# Reshaping a minibinder against the ferric uptake regulation protein

Our target is the ferric uptake regulation protein from a Marinimicrobia bacterium.

Target sequence: MKISNKIIGQFKNALSSEGMRYTNQRLEVLKDILTHHKHRDCEEIYSSLVEKKIKISRATIYRTLEVLEGHNFIRKLVLGEGSVKYERKINHPRHGHMICVESDDIIEFVDPRIEKIVDGIAAKKGYKIIKHVHQLFVKPLNNEN

Starting binder sequence: NMSLPNRIGKAIIPYIQARLMRMWHAAKRAGDRPRSRRVSALLDDIEDAEMALQRVVDREQAAQ

Predicted complex (target, then binder):
């Protein structure tokens, strides 16, 4: 997997700002996140790194994830029951999330019509949207309820 | 199958990390940046201890 020197430099700066050393283990956490598009918790990330033969503790992964989230490398998604999933933010275009309250499935969606509608609403009020977040909590369709 | 010193190290390190992690989060919530950076540096030192212990464990297993 190829990571630009710019991204690595930003990561080093983020770690330094938190009083943390740049280590190969922490770089491997960054690499793993940037090569996956799935929403994963800390245990799933740990399992991925173990499969790659990376010796790292869960505590180290958790601390690295906290720095990555705080410096806008990744997004943190809090599910309905309080559990947490992470996804990369860099080179991952803004999208909506449907979170199933029964299965914890997370479904990404992008529909330009939504953006067009909300932009239109804002424009009629004399505003330009600079930030827009969609998060929907859903359940499976069930015609028998 | 770990030696006694290795079993002690494995039991102690997670306890220290959990306590320091709570301190780190508390300092960050309070906006106390000097304290959060100091606790963060201590957490790095514990990570070094973890890796040192793992090297000892690896040497023991390779000698078996």
């Amino acid at each position: 997997m190829k990571i630009s020197n710019k991204i690595i430099g930003q990561f080093k700066n983020a770690l330094s700002s938190e009083g943390m050393r740049y280590t190969n283990q922490r770089l491997e956490v960054l690499k793993d996140i940037l090569t996956h598009h799935k929403h994963r918790d800390c245990e799933e990330i740990y399992s991925s790194l173990v499969e790659k033969k990376i010796k790292i503790s869960r505590a180290t992964i958790y601390r690295t994830l906290e720095v990555l989230e705080g410096h806008n490398f990744i997004r943190k998604l809090v599910l309905g029951e309080g559990s947490v999933k992470y996804e990369r933010k860099i080179n991952h275009p803004r999208h909506g999330h449907m979170i199933c309250v029964e299965s914890d499935d997370i479904i990404e969606f992008v529909d330009p019509r939504i953006e067009k509608i909300v932009d239109g609403i804002a424009a009629k009020k004399g505003y330009k949207i600079i930030k827009h977040v969609h998060q929907l909590f859903v359940k499976p369709l069930n015609n028998e309820n | 199958n770990m030696s006694l010193p290795n079993r002690i190290g494995k039991a102690i390190i997670p306890y220290i990390q959990a306590r320091l992690m709570r301190m780190w989060h508390a300092a960050k919530r309070a906006g106390d940046r000097p304290r959060s950076r100091r606790v963060s540096a201590l957490l790095d030192d514990i990570e070094d201890a973890e890796m040192a212990l793992q090297r000892v464990v690896d040497r023991e297993q390779a000698a078996q």

Every structure and outcome here is a computed prediction, and none has been checked by experiment.

## Along the binder's second helix

We begin with R37S+L43Q, and the predicted effect is negative. In the starting design, binder Arg37 hydrogen-bonds to the backbone of target Ser16 and Ser17, while binder Leu43 rests against target Arg63. Serine probably lacks the reach, and glutamine is more polar than leucine, but the candidate cannot be placed reliably enough to tell. The starting design remains the current lead.

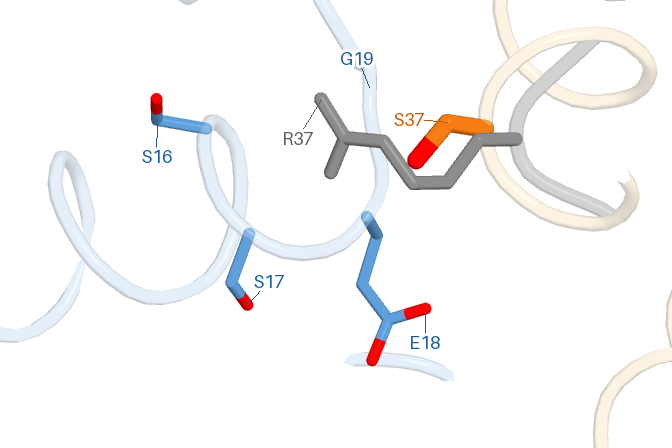
R37S near target Ser16 to Gly19, with the old side chain in gray, the new one in orange and target residues in blue. Here and below, any dashes link polar atoms that lie close in one sampled model; the text follows the consensus of the predictions, so the two can differ.

With E47R+D48E, computed binding goes down sharply. Binder Glu47 ordinarily forms a salt bridge with target Arg26 and a hydrogen bond with Thr60, and binder Asp48 pairs with target Arg21. No dependable complex emerges. Placing a positive charge opposite Arg26 is the likelier culprit, though the longer acid at 48 may contribute.

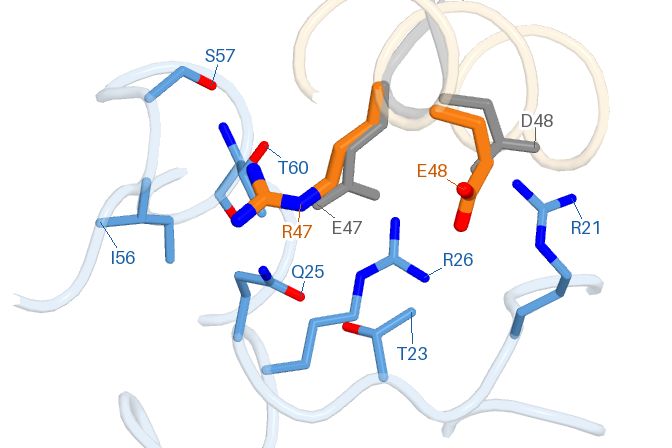
E47R+D48E laid onto the earlier design's pose, near target Arg21, Arg26 and Thr60.

R37Y+L43I is predicted to weaken binding. A rigid ring replaces the flexible arginine that reaches the target backbone, and the leucine against target Arg63 becomes a differently branched isomer. The binder's position is uncertain, so we cannot say which change is less welcome.

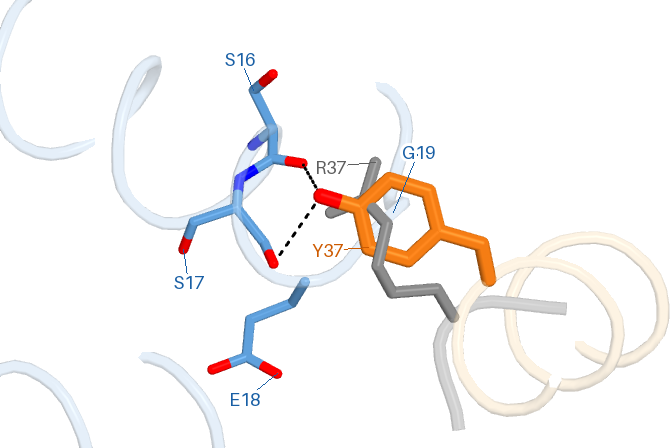
R37Y beside target Ser16, Ser17, Glu18 and Gly19.

For W24N+E47W+M51W, the predicted effect is strongly negative, with no trustworthy arrangement of the chains. Binder Trp24, on the first helix, lies against target Arg63 and Glu66, and asparagine offers much less surface. Meanwhile, bulky rings replace binder Glu47, removing its charge, and Met51, which only grazes target Gln25 and Lys55.

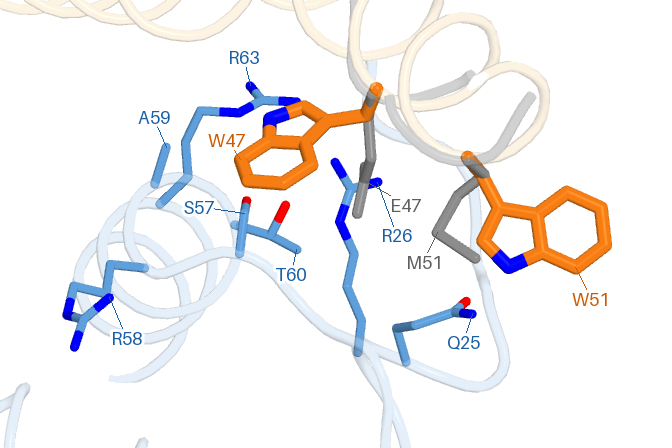
E47W+M51W superimposed on the earlier design's pose, near target Gln25, Arg26, Thr60 and Arg63.

Next comes R37L+E47F+M51S, and computed binding goes down. The new contacts are unresolved, but leucine cannot supply binder Arg37's side-chain hydrogen bonds, nor phenylalanine the salt bridge to target Arg26. Those losses plausibly matter more than shortening the lightly engaged binder Met51.

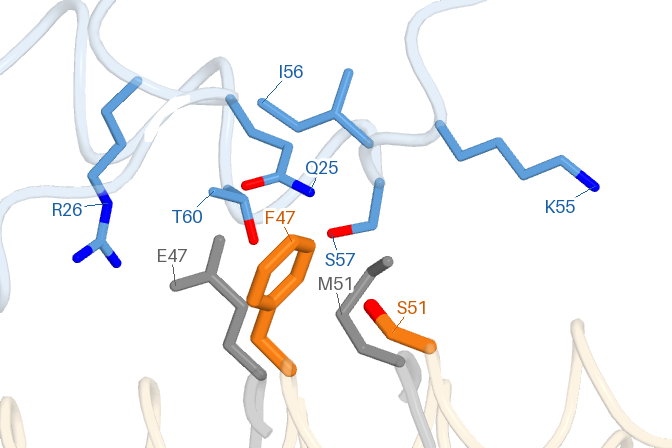
E47F+M51S with target Gln25, Arg26, Lys55 and Thr60.

## Around target Tyr62 and Arg63

M21T+R33Y is predicted to strengthen binding, and it becomes the current lead. Binder Met21 touches target Tyr62 and Arg63, whereas threonine keeps only Tyr62. Binder Arg33's hydrogen bond to the target Ser17 backbone disappears, and tyrosine finds no lasting partner. Nearby, binder Arg37 gives up its bond to target Ser16 and settles against Glu18 and Gly19. That shift may help, since the direct contacts do not explain the gain.

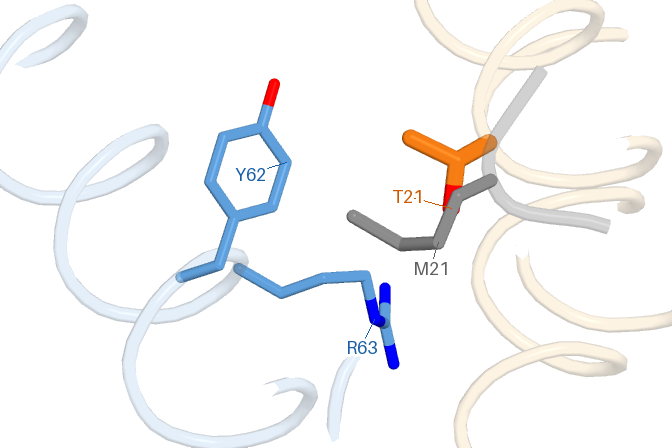
M21T next to target Tyr62 and Arg63.

Adding L43Q+D44E sends computed binding far down. Binder Gln43 still leans on target Arg63 and adds a hydrogen bond to it. Binder Glu44 keeps the aspartate's contacts, including salt bridges to target Arg21, Arg26 and Arg63. The first helix, however, changes partners: binder Thr21 loses target Tyr62, Trp24 trades target Arg63 for Glu18, and His25 switches its hydrogen bond from target Tyr62 to Glu66. Perhaps the longer side chains keep their own contacts by displacing the rest of the binder.

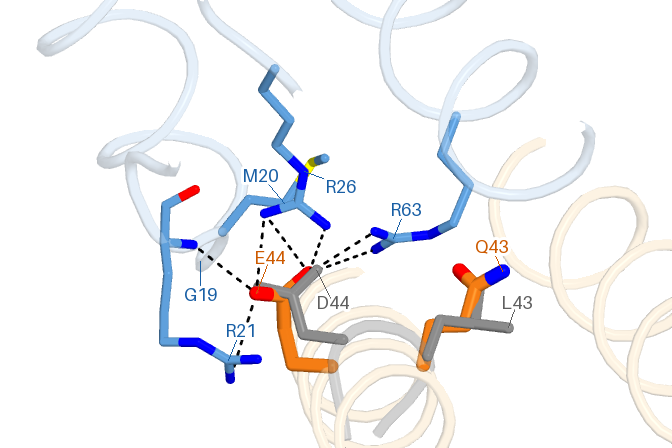
L43Q+D44E among target Met20, Arg21, Arg26 and Arg63.

R37K+S40E has a strongly negative predicted effect and leaves the docking uncertain. In the current lead, binder Arg37 lies along target Ser17 to Gly19, and the small Ser40 hydrogen-bonds to target Arg63 and the Glu18 backbone. Glutamate may be too large for that space, although lysine could also fit less well than arginine.

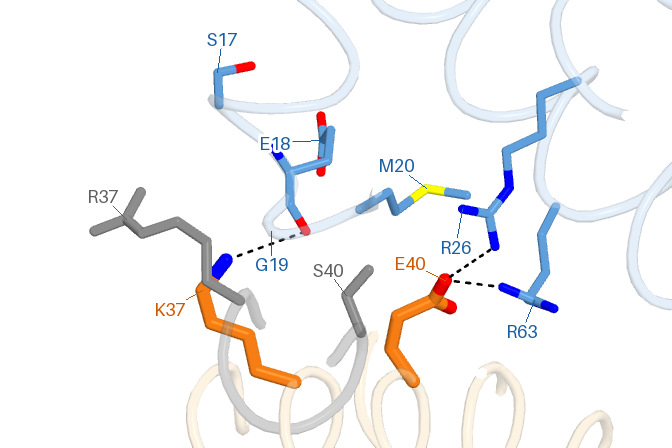
R37K+S40E near target Ser17, Glu18, Gly19 and Arg63.

With A18G+T21L+S40A, computed binding goes up, and all three mutations join the current lead. Binder Leu21 reaches both target Tyr62 and Arg63, restoring the contact that threonine lacks. Binder Ala40 surrenders the serine's hydrogen bonds and just brushes the target, so those bonds appear dispensable. Binder position 18 has no stable contact before or after. Better packing by leucine is a reasonable explanation, but this candidate does not isolate it.

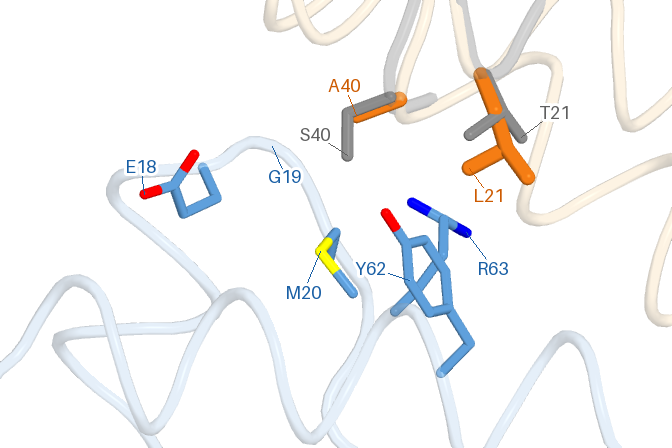
T21L+S40A with target Glu18, Gly19, Tyr62 and Arg63.

## The target's arginine cluster and its surroundings

A40V+E47P is predicted to weaken binding greatly, and the binder finds no clear placement. Binder Glu47 now bridges target Arg26 and Arg63 while contacting Ala59 and Thr60. Proline removes that charge and tends to disrupt helices, and valine may crowd the space that alanine occupies.

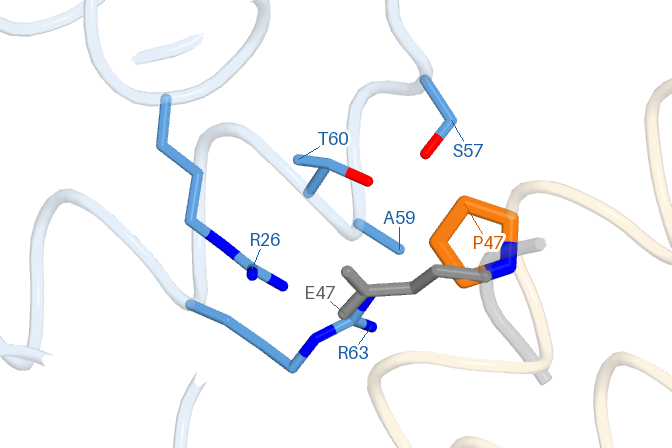
E47P facing target Arg26, Ala59, Thr60 and Arg63.

D44L+D48I+D58K brings computed binding steeply down. Hydrophobic residues replace binder Asp44, which pairs with target Arg21, Arg26 and Arg63, and Asp48, which also pairs with Arg21. Binder position 58 turns positive near target Lys55. We have no reliable structure, but the charges look poorly matched to this basic surface.

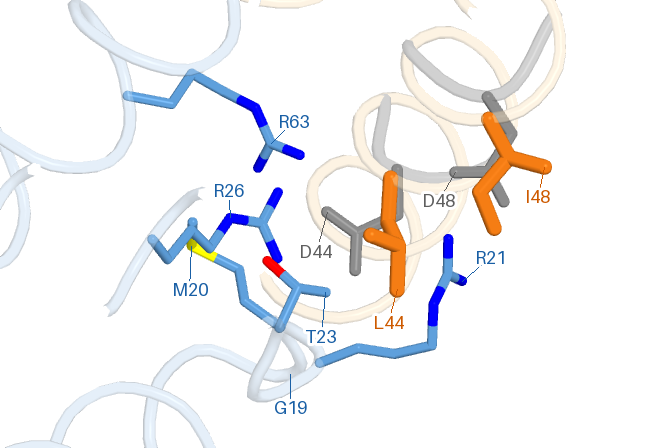
D44L+D48I laid onto the earlier design's pose, beside target Arg21, Arg26 and Arg63.

For L21M+W24R, the predicted effect is negative. Methionine keeps leucine's contacts with target Tyr62 and Arg63. At binder position 24, tryptophan's packing across target Arg63, Glu66 and Val67 gives way to salt bridges with Glu18 and Glu66. Binder Lys28 also pairs with target Glu18, and binder His25 moves its hydrogen bond from target Tyr62 to Glu66. The added charge pairs apparently fail to repay the loss of a broad aromatic surface.

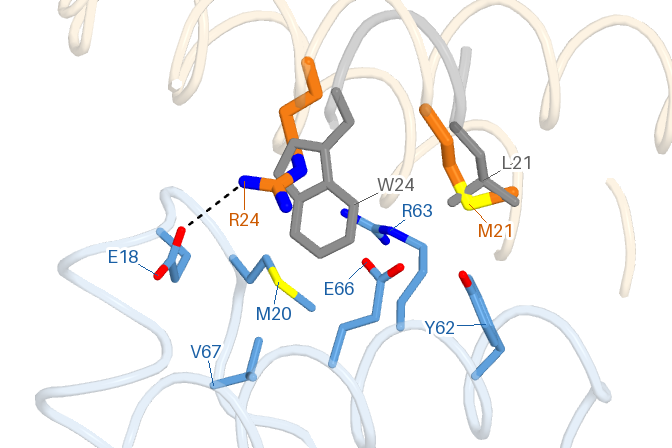
L21M+W24R with target Glu18, Tyr62, Arg63, Glu66 and Val67.

R37Y+D44N+E47H is predicted to weaken binding severely. Asparagine is about the size of aspartate but neutral, and histidine cannot replace glutamate's charge, so target Arg26 and Arg63 would lose their acidic partners. Tyrosine may also disturb the binder's fit against target Glu18 and Gly19. The modelled complex is too uncertain to confirm either idea.

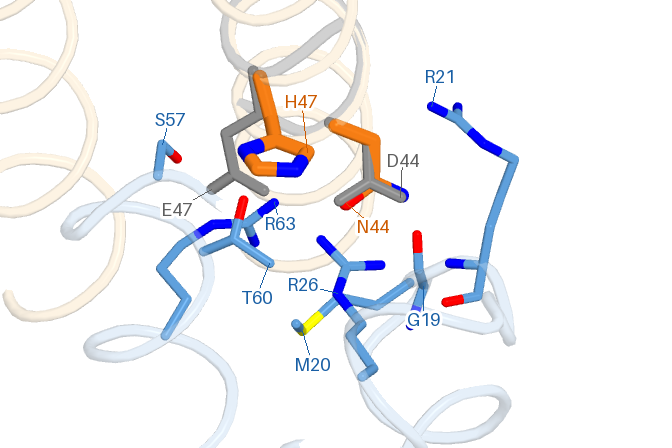
D44N+E47H overlaid on the earlier design's pose, near target Arg21, Arg26, Thr60 and Arg63.

With Q17E+R37K+D44A, computed binding falls a long way, and no convincing orientation appears. Binder Gln17 only skims target Ala59, and lysine preserves the charge at 37. Suspicion therefore falls on alanine at 44, which cannot form salt bridges with the target's arginines, though the three effects are inseparable here.

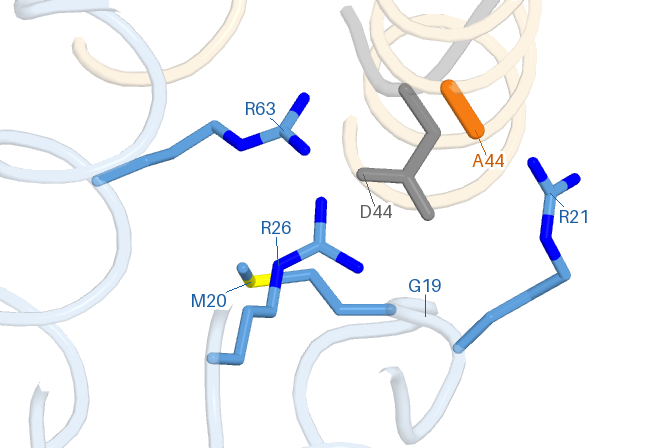
D44A opposite target Met20, Arg21, Arg26 and Arg63.

## From the binder's first helix to target Arg21

P14A+M23R has a positive predicted effect and is carried into the current lead. Neither binder position holds a steady contact with the target, before or after, so the contacts offer no explanation. Replacing proline with alanine may steady the first helix, and arginine may suit a solvent-facing site better than methionine.

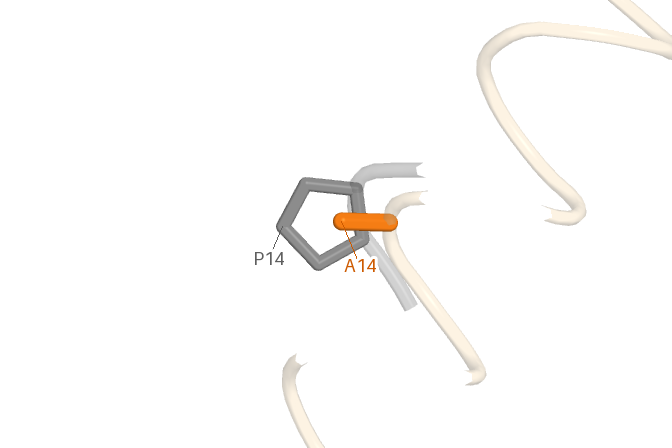
P14A, with no target residue close enough to be drawn.

D44S+D48N is predicted to weaken binding substantially. Both binder aspartates form salt bridges with target Arg21, and Asp44 also reaches Arg26 and Arg63. The replacements are polar but uncharged, and the binding geometry becomes indeterminate. Hydrogen-bonding ability alone seems insufficient here.

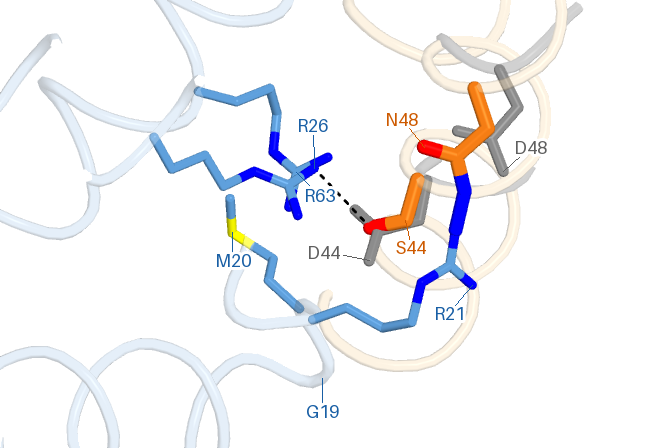
D44S+D48N near target Arg21, Arg26 and Arg63.

For R37Q+D44T, the predicted effect is heavily negative, again without a well-defined complex. Glutamine shortens the binder side chain lying against target Glu18 and Gly19. Threonine puts a neutral, branched residue among the target's arginines, which is probably the larger cost.

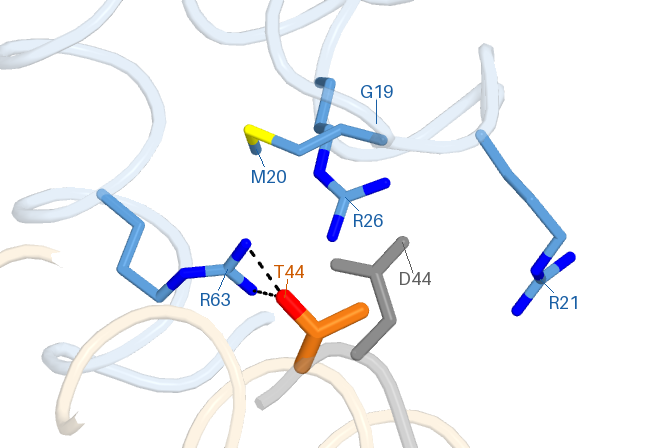
D44T beside target Gly19, Met20, Arg21, Arg26 and Arg63.

## The interface as a whole

The best design carries P14A+A18G+M21L+M23R+R33Y+S40A. Its predicted binding is far better than that of the starting design, and its interface is modelled with confidence.

Final binder sequence: NMSLPNRIGKAIIAYIQGRLLRRWHAAKRAGDYPRSRRVAALLDDIEDAEMALQRVVDREQAAQ

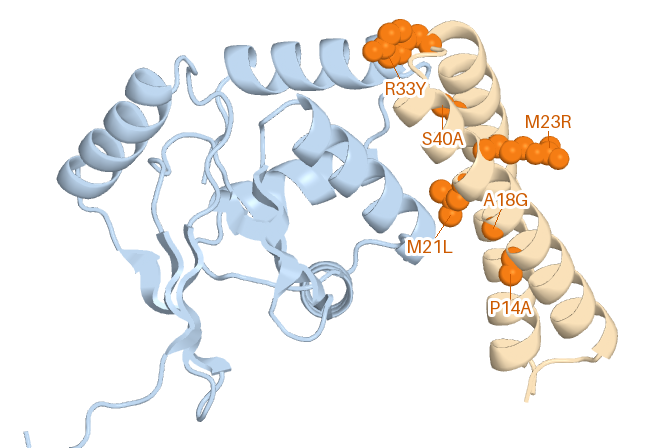
The whole final complex, with the target pale blue, the binder pale orange and side chains that differ from the start as orange spheres.

So what does this target want? Above all, the predictions favor acids facing its arginines: binder Asp44 against target Arg21, Arg26 and Arg63, and binder Glu47 against Arg26, Arg63 and Thr60. Every candidate that alters either position fares worse, though always alongside other mutations. Binder Asp45 and Asp48 add salt bridges to target Arg21, while binder Glu50, Met51 and Asp58 engage the target loop from Lys55 to Ser57.

Beside those charges, the predictions favor hydrophobic packing around target Tyr62 and Arg63, supplied by binder Leu21, Trp24 and Leu43, with His25 hydrogen-bonding to the tyrosine. They also favor keeping arginine at binder position 37 and a small residue at 40.

They argue against neutralizing or reversing the central acids, putting proline in the second helix, or trading the tryptophan for extra salt bridges. Even lengthening binder Asp44 to glutamate deserves caution, because reach appears to matter here along with charge.